# Minibinder replacements against a KOW domain-containing protein

The binder covers a surface of its target, a KOW domain-containing protein, where exposed phenylalanine and histidine rings lie among arginines, lysines and the N-terminal residues. It is an 86-residue helical minibinder that meets this surface mainly through helices 2, 3 and 4.

Target sequence: MSSPLSKDLRAKYNVRSIPIRKDDEVQVVRGHYKGPQYGKVVQVYRKKFVIHIERIQREKANGASVNVGIHPSKVVIVKLKLDKDRKSILERKSRSRQVADKGKHTEETIMESS

Starting binder sequence: LVPAIRRMLRNARTIDDFARVFAVGLHALERIEESGEDDDDALDDLNEIFAEALDALEERFGIEPERTMDIVVERYDRYMAALRAQ

Predicted starting complex, target first:
């Protein structure tokens, strides 16, 4: 379950997307709940493929408040919760992009691209 | 693989069509994540496909977002079960 990184984070880490995790901060950029506010991911439901985001809730006519399940593809990560695992993932994905770009210099890569 | 899934999305017309696009795309996403390959472009493309499929279900068919996720998850479970049964 991956979400795209913000423009600033993409530039900073040279990574386009990363698996979403609890405590990341996201902005909903698609769908009914699209808005300018940032919210922290409070739960990831892998079995249902949704996340719950702090402050993004639906209120029913009967007064009940429920968290809204949002698919990670509808949000953009604006702030990462960093730890050793996240840093390792970011470095690995960044290296993979750099190698792919440098690989475009070889004749083998050029010959295969058409 | 992603171009084929995009074609499925362009040709999708029914609720099941869009749910199938989600299911196939999600399987492809999991394979990429499990392989350890860092194919950022494929992951980004799959995320766009998911968002478009879910938006179509919600906007064109008027399905509530929570119901939409139930539909696509059930379709994914059937898809994965069929793959394992062979």
């Amino acid at each position: 379950m991956s979400s795209p990184l913000s423009k600033d984070l993409r530039a900073k880490y040279n990574v386009r997307s990363i698996p979403i995790r609890k405590d990341d901060e996201v902005q909903v950029v698609r769908g009914h709940y699209k808005g300018p506010q940032y919210g922290k991911v409070v739960q990831v439901y892998r079995k249902k493929f949704v996340i719950h985001i702090e402050r993004i809730q639906r209120e029913k006519a009967n007064g009940a408040s429920v968290n809204v399940g949002i698919h990670p593809s509808k949000v953009v990560i604006v702030k990462l919760k960093l730890d050793k695992d996240r840093k390792s993932i970011l470095e690995r994905k960044s290296r993979s992009r750099q190698v792919a770009d440098k690989g475009k210099h070889t004749e083998e890569t050029i010959m295969e691209s058409s | 693989l992603v171009p084929a899934i995009r074609r499925m999305l362009r040709n999708a017309r029914t609720i099941d069509d869009f749910a199938r696009v989600f299911a196939v795309g999600l399987h492809a996403l999991e394979r990429i994540e499990e392989s350890g390959e860092d194919d950022d472009d494929a992951l980004d493309d799959l995320n766009e496909i998911f968002a478009e499929a879910l938006d179509a279900l919600e906007e064109r068919f008027g399905i509530e977002p929570e119901r939409t996720m139930d539909i696509v998850v059930e379709r994914y479970d059937r898809y994965m079960a069929a793959l394992r049964a062979q």

All structures and binding outcomes here are computed predictions, and none has been measured. Every replacement is in the binder, and each candidate is compared with the parent sequence, meaning the best design so far.

## N47Q and M69Q

N47 in helix 3 hydrogen-bonds to the target's S2 backbone and touches S73, while M69 in helix 4 rests against target F49, V50 and H71. The predicted grip of this candidate neither tightens nor loosens. Its placement is too uncertain to explain why, and the parent sequence stays.

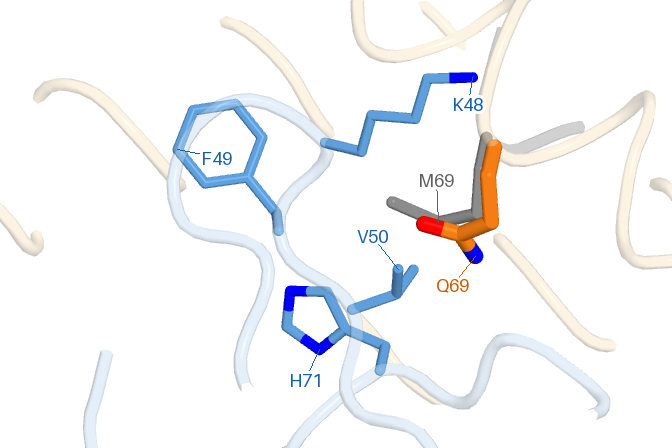
M69Q near target K48, F49, V50 and H71, with the old side chain gray, the new one orange and target residues blue. In every panel, a dashed line is a polar contact in that particular model; the text counts only contacts that most of the models share.

## E33L

E33 in helix 2 hydrogen-bonds to the target's M1 backbone and to S2. I'd call E33L a predicted loser for binding. No reliable pose emerges, but leucine's side chain cannot make those bonds, which may be the cost.

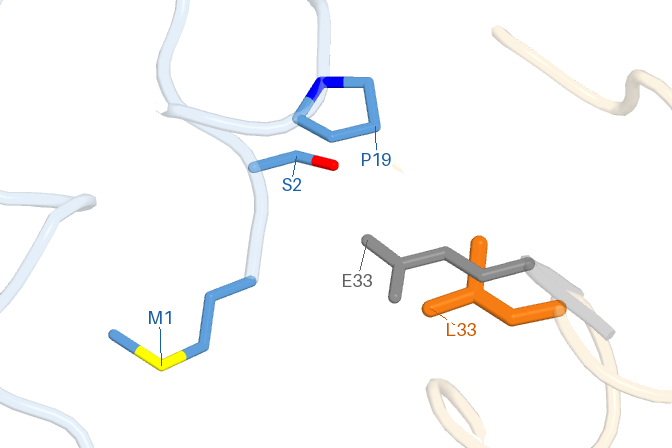
E33L beside target M1, S2 and P19.

## F22R and D44N

F22 in helix 2 lies against target H71, and D44 in helix 3 forms salt bridges with target R10 and R16. Should both replacements be adopted, the target is expected to be held more weakly. The new contacts are uncertain, and the loss of the ring cannot be separated from the loss of the acid.

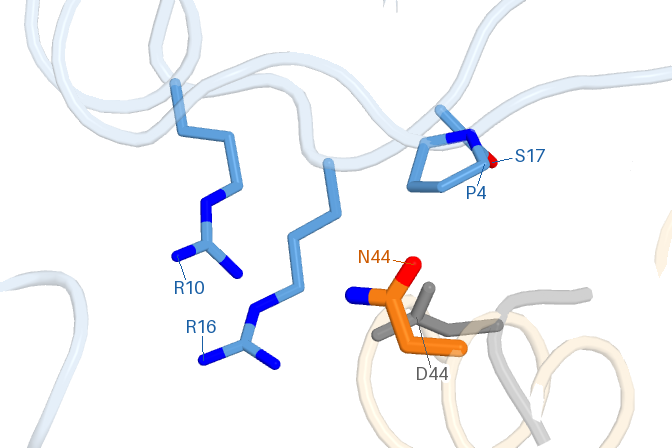
D44N among target P4, R10, R16 and S17.

## E52D

E52 in helix 3 only grazes target R30. If E52D is made, the binder is predicted to bind better. The shorter acid forms a salt bridge with R30, probably because it holds its charge in a more suitable place. Binder D40 also gains bonds to target S17 and R97, though binder E33 loses its bond to target M1. E52D is carried forward.

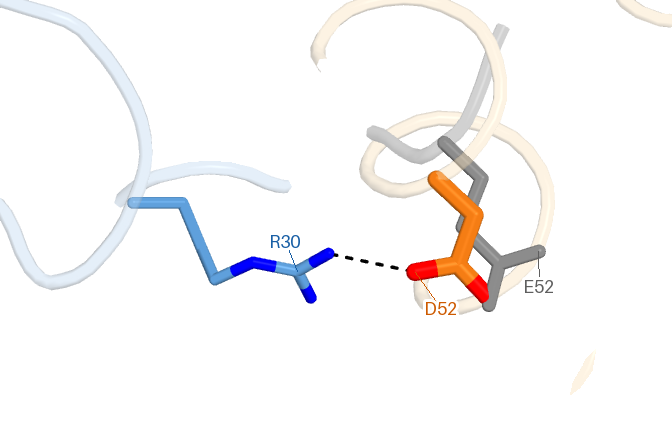
E52D beside target R30.

## D52Q

D52 pairs with target R30 in the parent sequence. Modelled binding after D52Q is weaker. Glutamine hardly meets R30, and binder D40 loses its recently gained bonds. Together with the glutamate result, this suggests that both short reach and negative charge matter here.

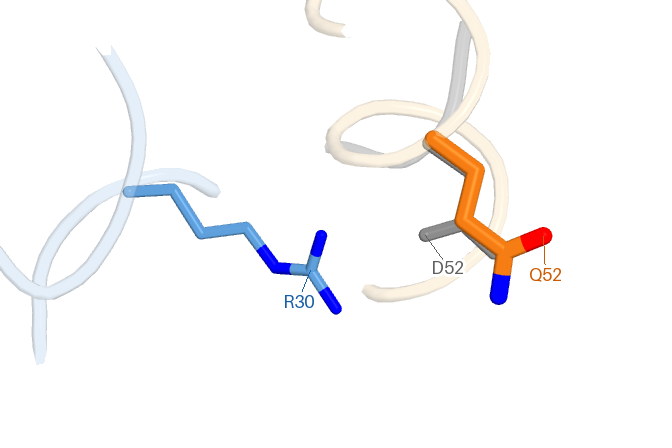
D52Q beside target R30.

## N47E and L54K

N47 contacts target S2 and S73, while L54, also in helix 3, sits against target H71 and K74. Following these replacements, the complex shows severely impaired binding in the prediction. There is no dependable pose to inspect. Lysine might be repelled by K74, or glutamate might suit the S2 backbone poorly, but neither is tested alone.

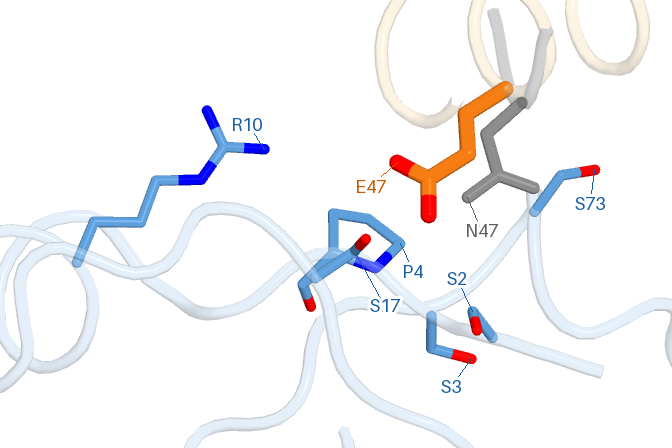
N47E laid onto the earlier design's pose, with target S2, S3, P4, R10, S17 and S73.

## L26Q

L26 in helix 2 leans on target F49. The computed grip of the L26Q variant tightens. Glutamine keeps that contact, while binder F22 gains one with F49, and binder E33 and D38 gain hydrogen bonds to target S2 and S96, respectively. The benefit may come from this wider settling of the interface. L26Q joins the parent sequence.

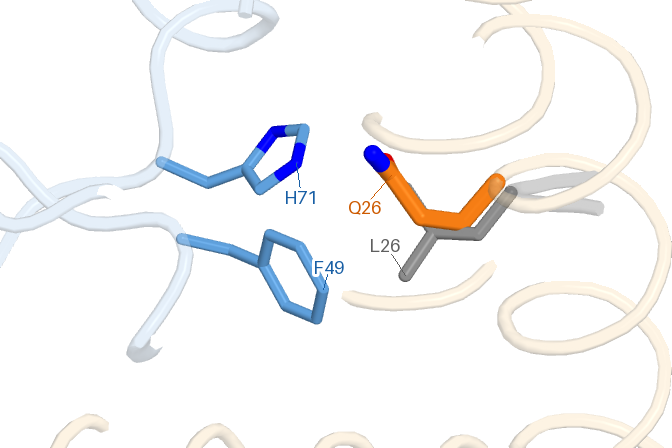
L26Q near target F49 and H71.

## D44V and F50I

In helix 3, D44 pairs with target R10 and R16, and F50 presses on target H71 and S73. I'd call this candidate a predicted winner by a wide margin. V44 gives up the salt bridges to lie against R16, and I50 keeps the H71 contact. Binder Q26 now hydrogen-bonds to H71, and binder E30 engages target M1 and F49, although some contacts elsewhere lapse.

The compact, branched side chains may let the helices seat better, but neither can take the credit alone. Both are carried forward.

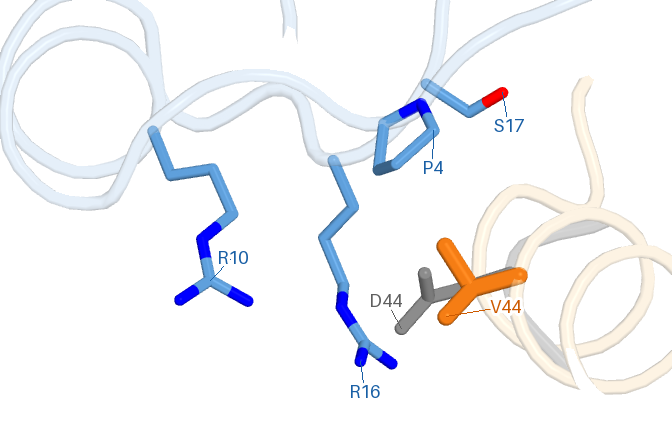
D44V among target P4, R10, R16 and S17.

## F22E

F22 now touches both target F49 and H71. Should F22E be adopted, the target is predicted to be held far more weakly. Glutamate scarcely reaches either ring, and binder E30 loses its contacts with target M1 and F49. A charged group is probably a poor substitute for an aromatic face here.

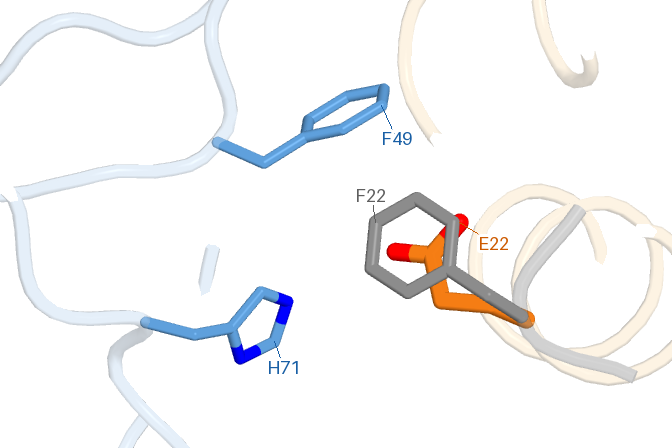
F22E near target F49 and H71.

## E37R

E37, in the loop between helices 2 and 3, just brushes target S96. If E37R is made, the binder is expected to bind about equally well. Arginine is just as peripheral, which likely explains why reversing the charge matters so little. The parent sequence keeps E37.

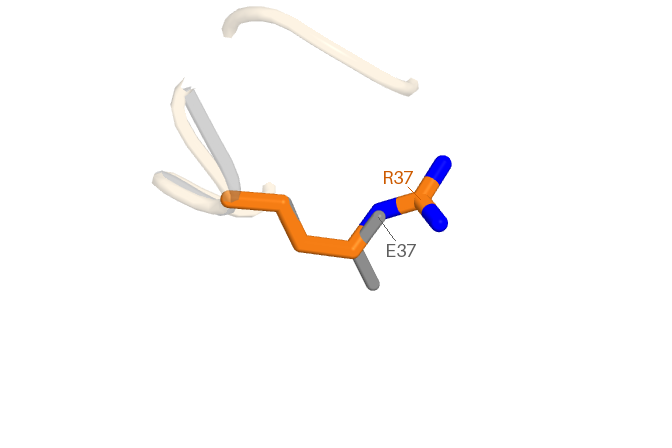
E37R, with no target residue close enough to be drawn.

## L29H and P65V

L29 in helix 2 makes only marginal contact with target M1 and S2, and P65 in helix 4 rests on target Y33. Predicted binding after these replacements is stronger. H29 settles against M1 and S2, V65 keeps the Y33 contact, and binder E66 and M69 gain packing with target R58 and F49, respectively. Fuller coverage of the target's N-terminus or a small adjustment of helix 4 could be responsible. Both replacements are kept.

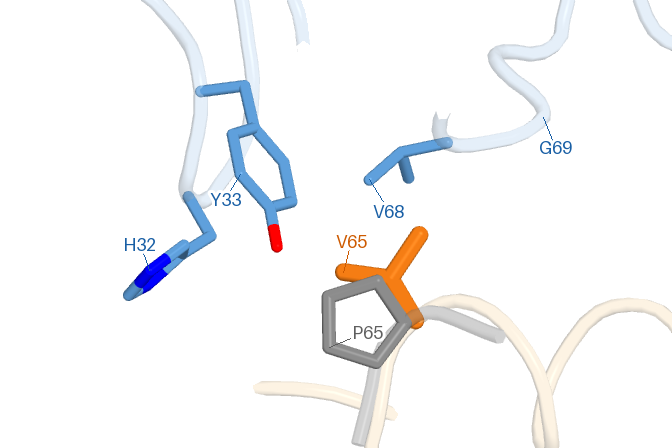
P65V near target H32, Y33, V68 and G69.

## E30I and E58M

E30 in helix 2 hydrogen-bonds to the target's M1 backbone and touches F49, while E58 in helix 3 forms a salt bridge with target K74. Following this pair, the modelled complex shows impaired binding. I30 retains only the F49 contact, and M58 hardly engages K74. Either lost polar interaction could account for the decline.

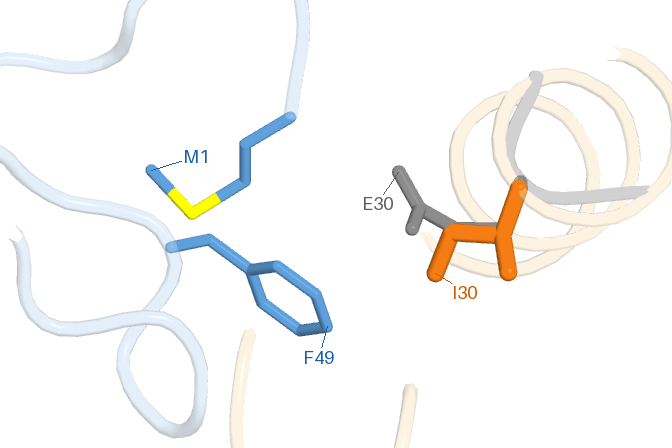
E30I beside target M1 and F49.

## F22H and L43W

F22 lies against target F49 and H71, while L43 in helix 3 skims target S17 and K93. The predicted grip of this candidate loosens sharply. Yet H22 keeps both ring contacts and adds a hydrogen bond to H71, and W43 spreads over target S2, S3, P4 and S17.

Meanwhile, binder Q26 loses its bond to H71, and binder H29 loses its packing with target M1 and S2. The bulky tryptophan may displace more useful contacts, though histidine could share the blame.

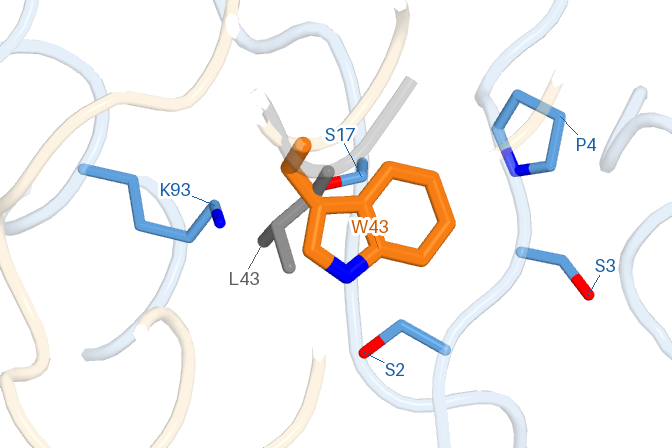
L43W among target S2, S3, P4, S17 and K93.

## F22Y

This replacement adds a hydroxyl to the ring that meets target F49 and H71. I'd call F22Y roughly neutral for predicted binding. Tyrosine keeps the H71 contact but not the one with F49, so a large ring against H71 may be enough. F22 stays.

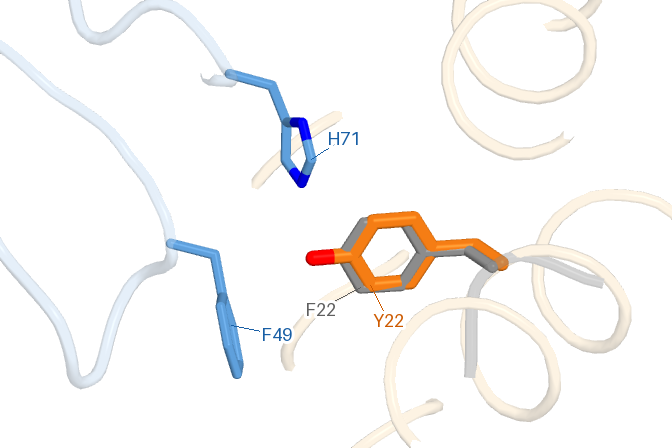
F22Y near target F49 and H71.

## E33Y

E33 now hydrogen-bonds to the backbone of target M1 and S2 and to the S2 side chain, and also rests against M1. Should E33Y be adopted, a weaker hold on the target is expected. Tyrosine trades those contacts for packing with target P19. As with leucine, a hydrophobic contact appears unable to replace the acid's hydrogen bonds.

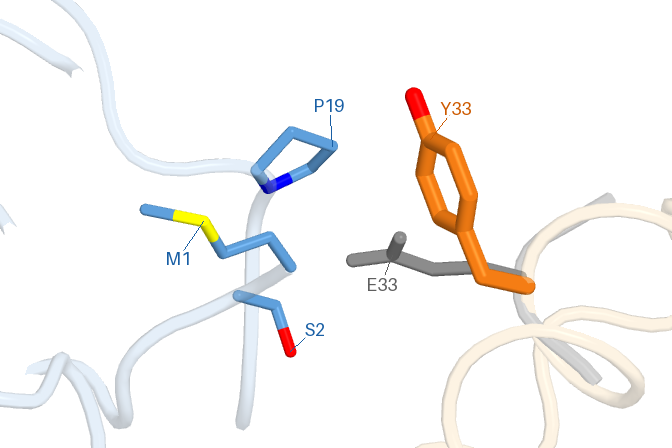
E33Y beside target M1, S2 and P19.

## D40S and D55S

In helix 3, D40 hydrogen-bonds to the backbone of target R16 and S17 and pairs with target K93, while D55 bridges to target R30 and K74. If both become serine, the binder is predicted to bind worse. S40 makes no lasting contact, and S55 only grazes R30. Losing negative charge against this basic surface is the likely cause, with each position's share unknown.

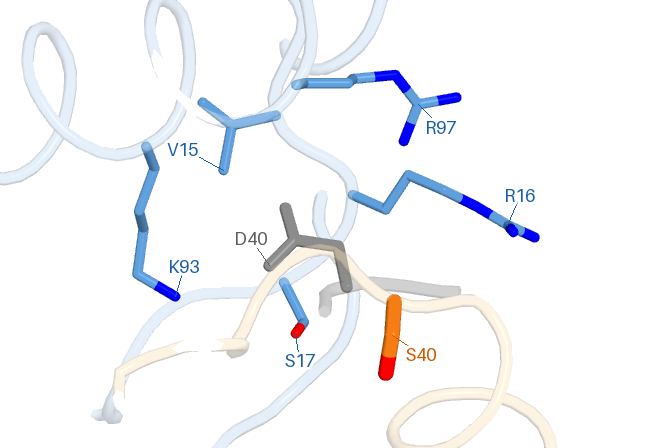
D40S among target V15, R16, S17, K93 and R97.

## F22Q

F22 still contacts target F49 and H71 in the parent sequence. Computed binding after F22Q is weaker. Glutamine makes little contact with either, and binder E30 slips off F49. The resemblance to glutamate suggests that losing the ring is costly even without adding a charge.

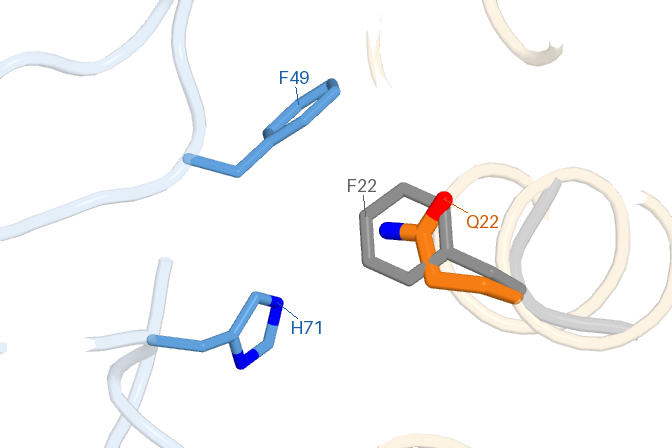
F22Q near target F49 and H71.

## E52D, L26Q, D44V, F50I, L29H and P65V together

The best design overall carries these six replacements. It is predicted to bind far better than the start, and its interface is modelled with confidence.

Final binder sequence: LVPAIRRMLRNARTIDDFARVFAVGQHAHERIEESGEDDDDALVDLNEIIADALDALEERFGIEVERTMDIVVERYDRYMAALRAQ

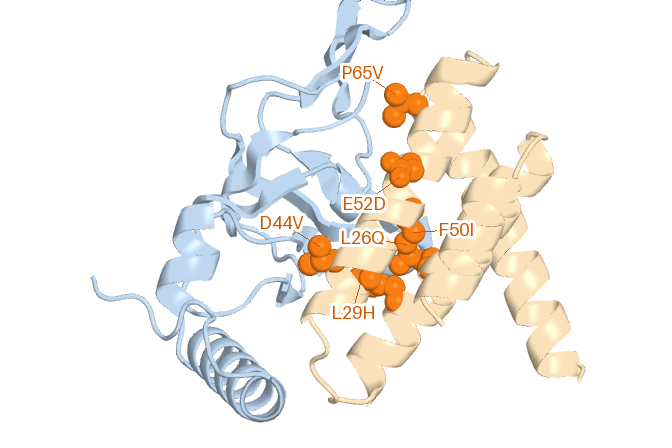
The whole final complex, with the target pale blue, the binder pale orange and side chains that differ from the start as orange spheres.

## What the predictions favor

Around target F49 and H71, the predictions favor a largely hydrophobic patch made of binder F22, I50, L54, M69 and Y76, with Q26 supplying a hydrogen bond. Position 22 does best with phenylalanine or tyrosine. At the target's N-terminus they favor polar side chains: binder E30, E33 and N47 bond to the backbone, and H29 packs alongside.

The target's basic residues are met by binder acids at 38, 40, 41, 52, 55, 58 and 66, with aspartate preferred at 52. Not every salt bridge is needed, since valine at 44 is favored when it comes with isoleucine at 50.

The predictions argue against glutamate or glutamine at 22, leucine or tyrosine at 33, and glutamine at 52. On evidence from pairs only, they also disfavor stripping the acids from 30 and 58 or from 40 and 55, adding charges through N47E with L54K, and combining F22R with D44N or F22H with L43W.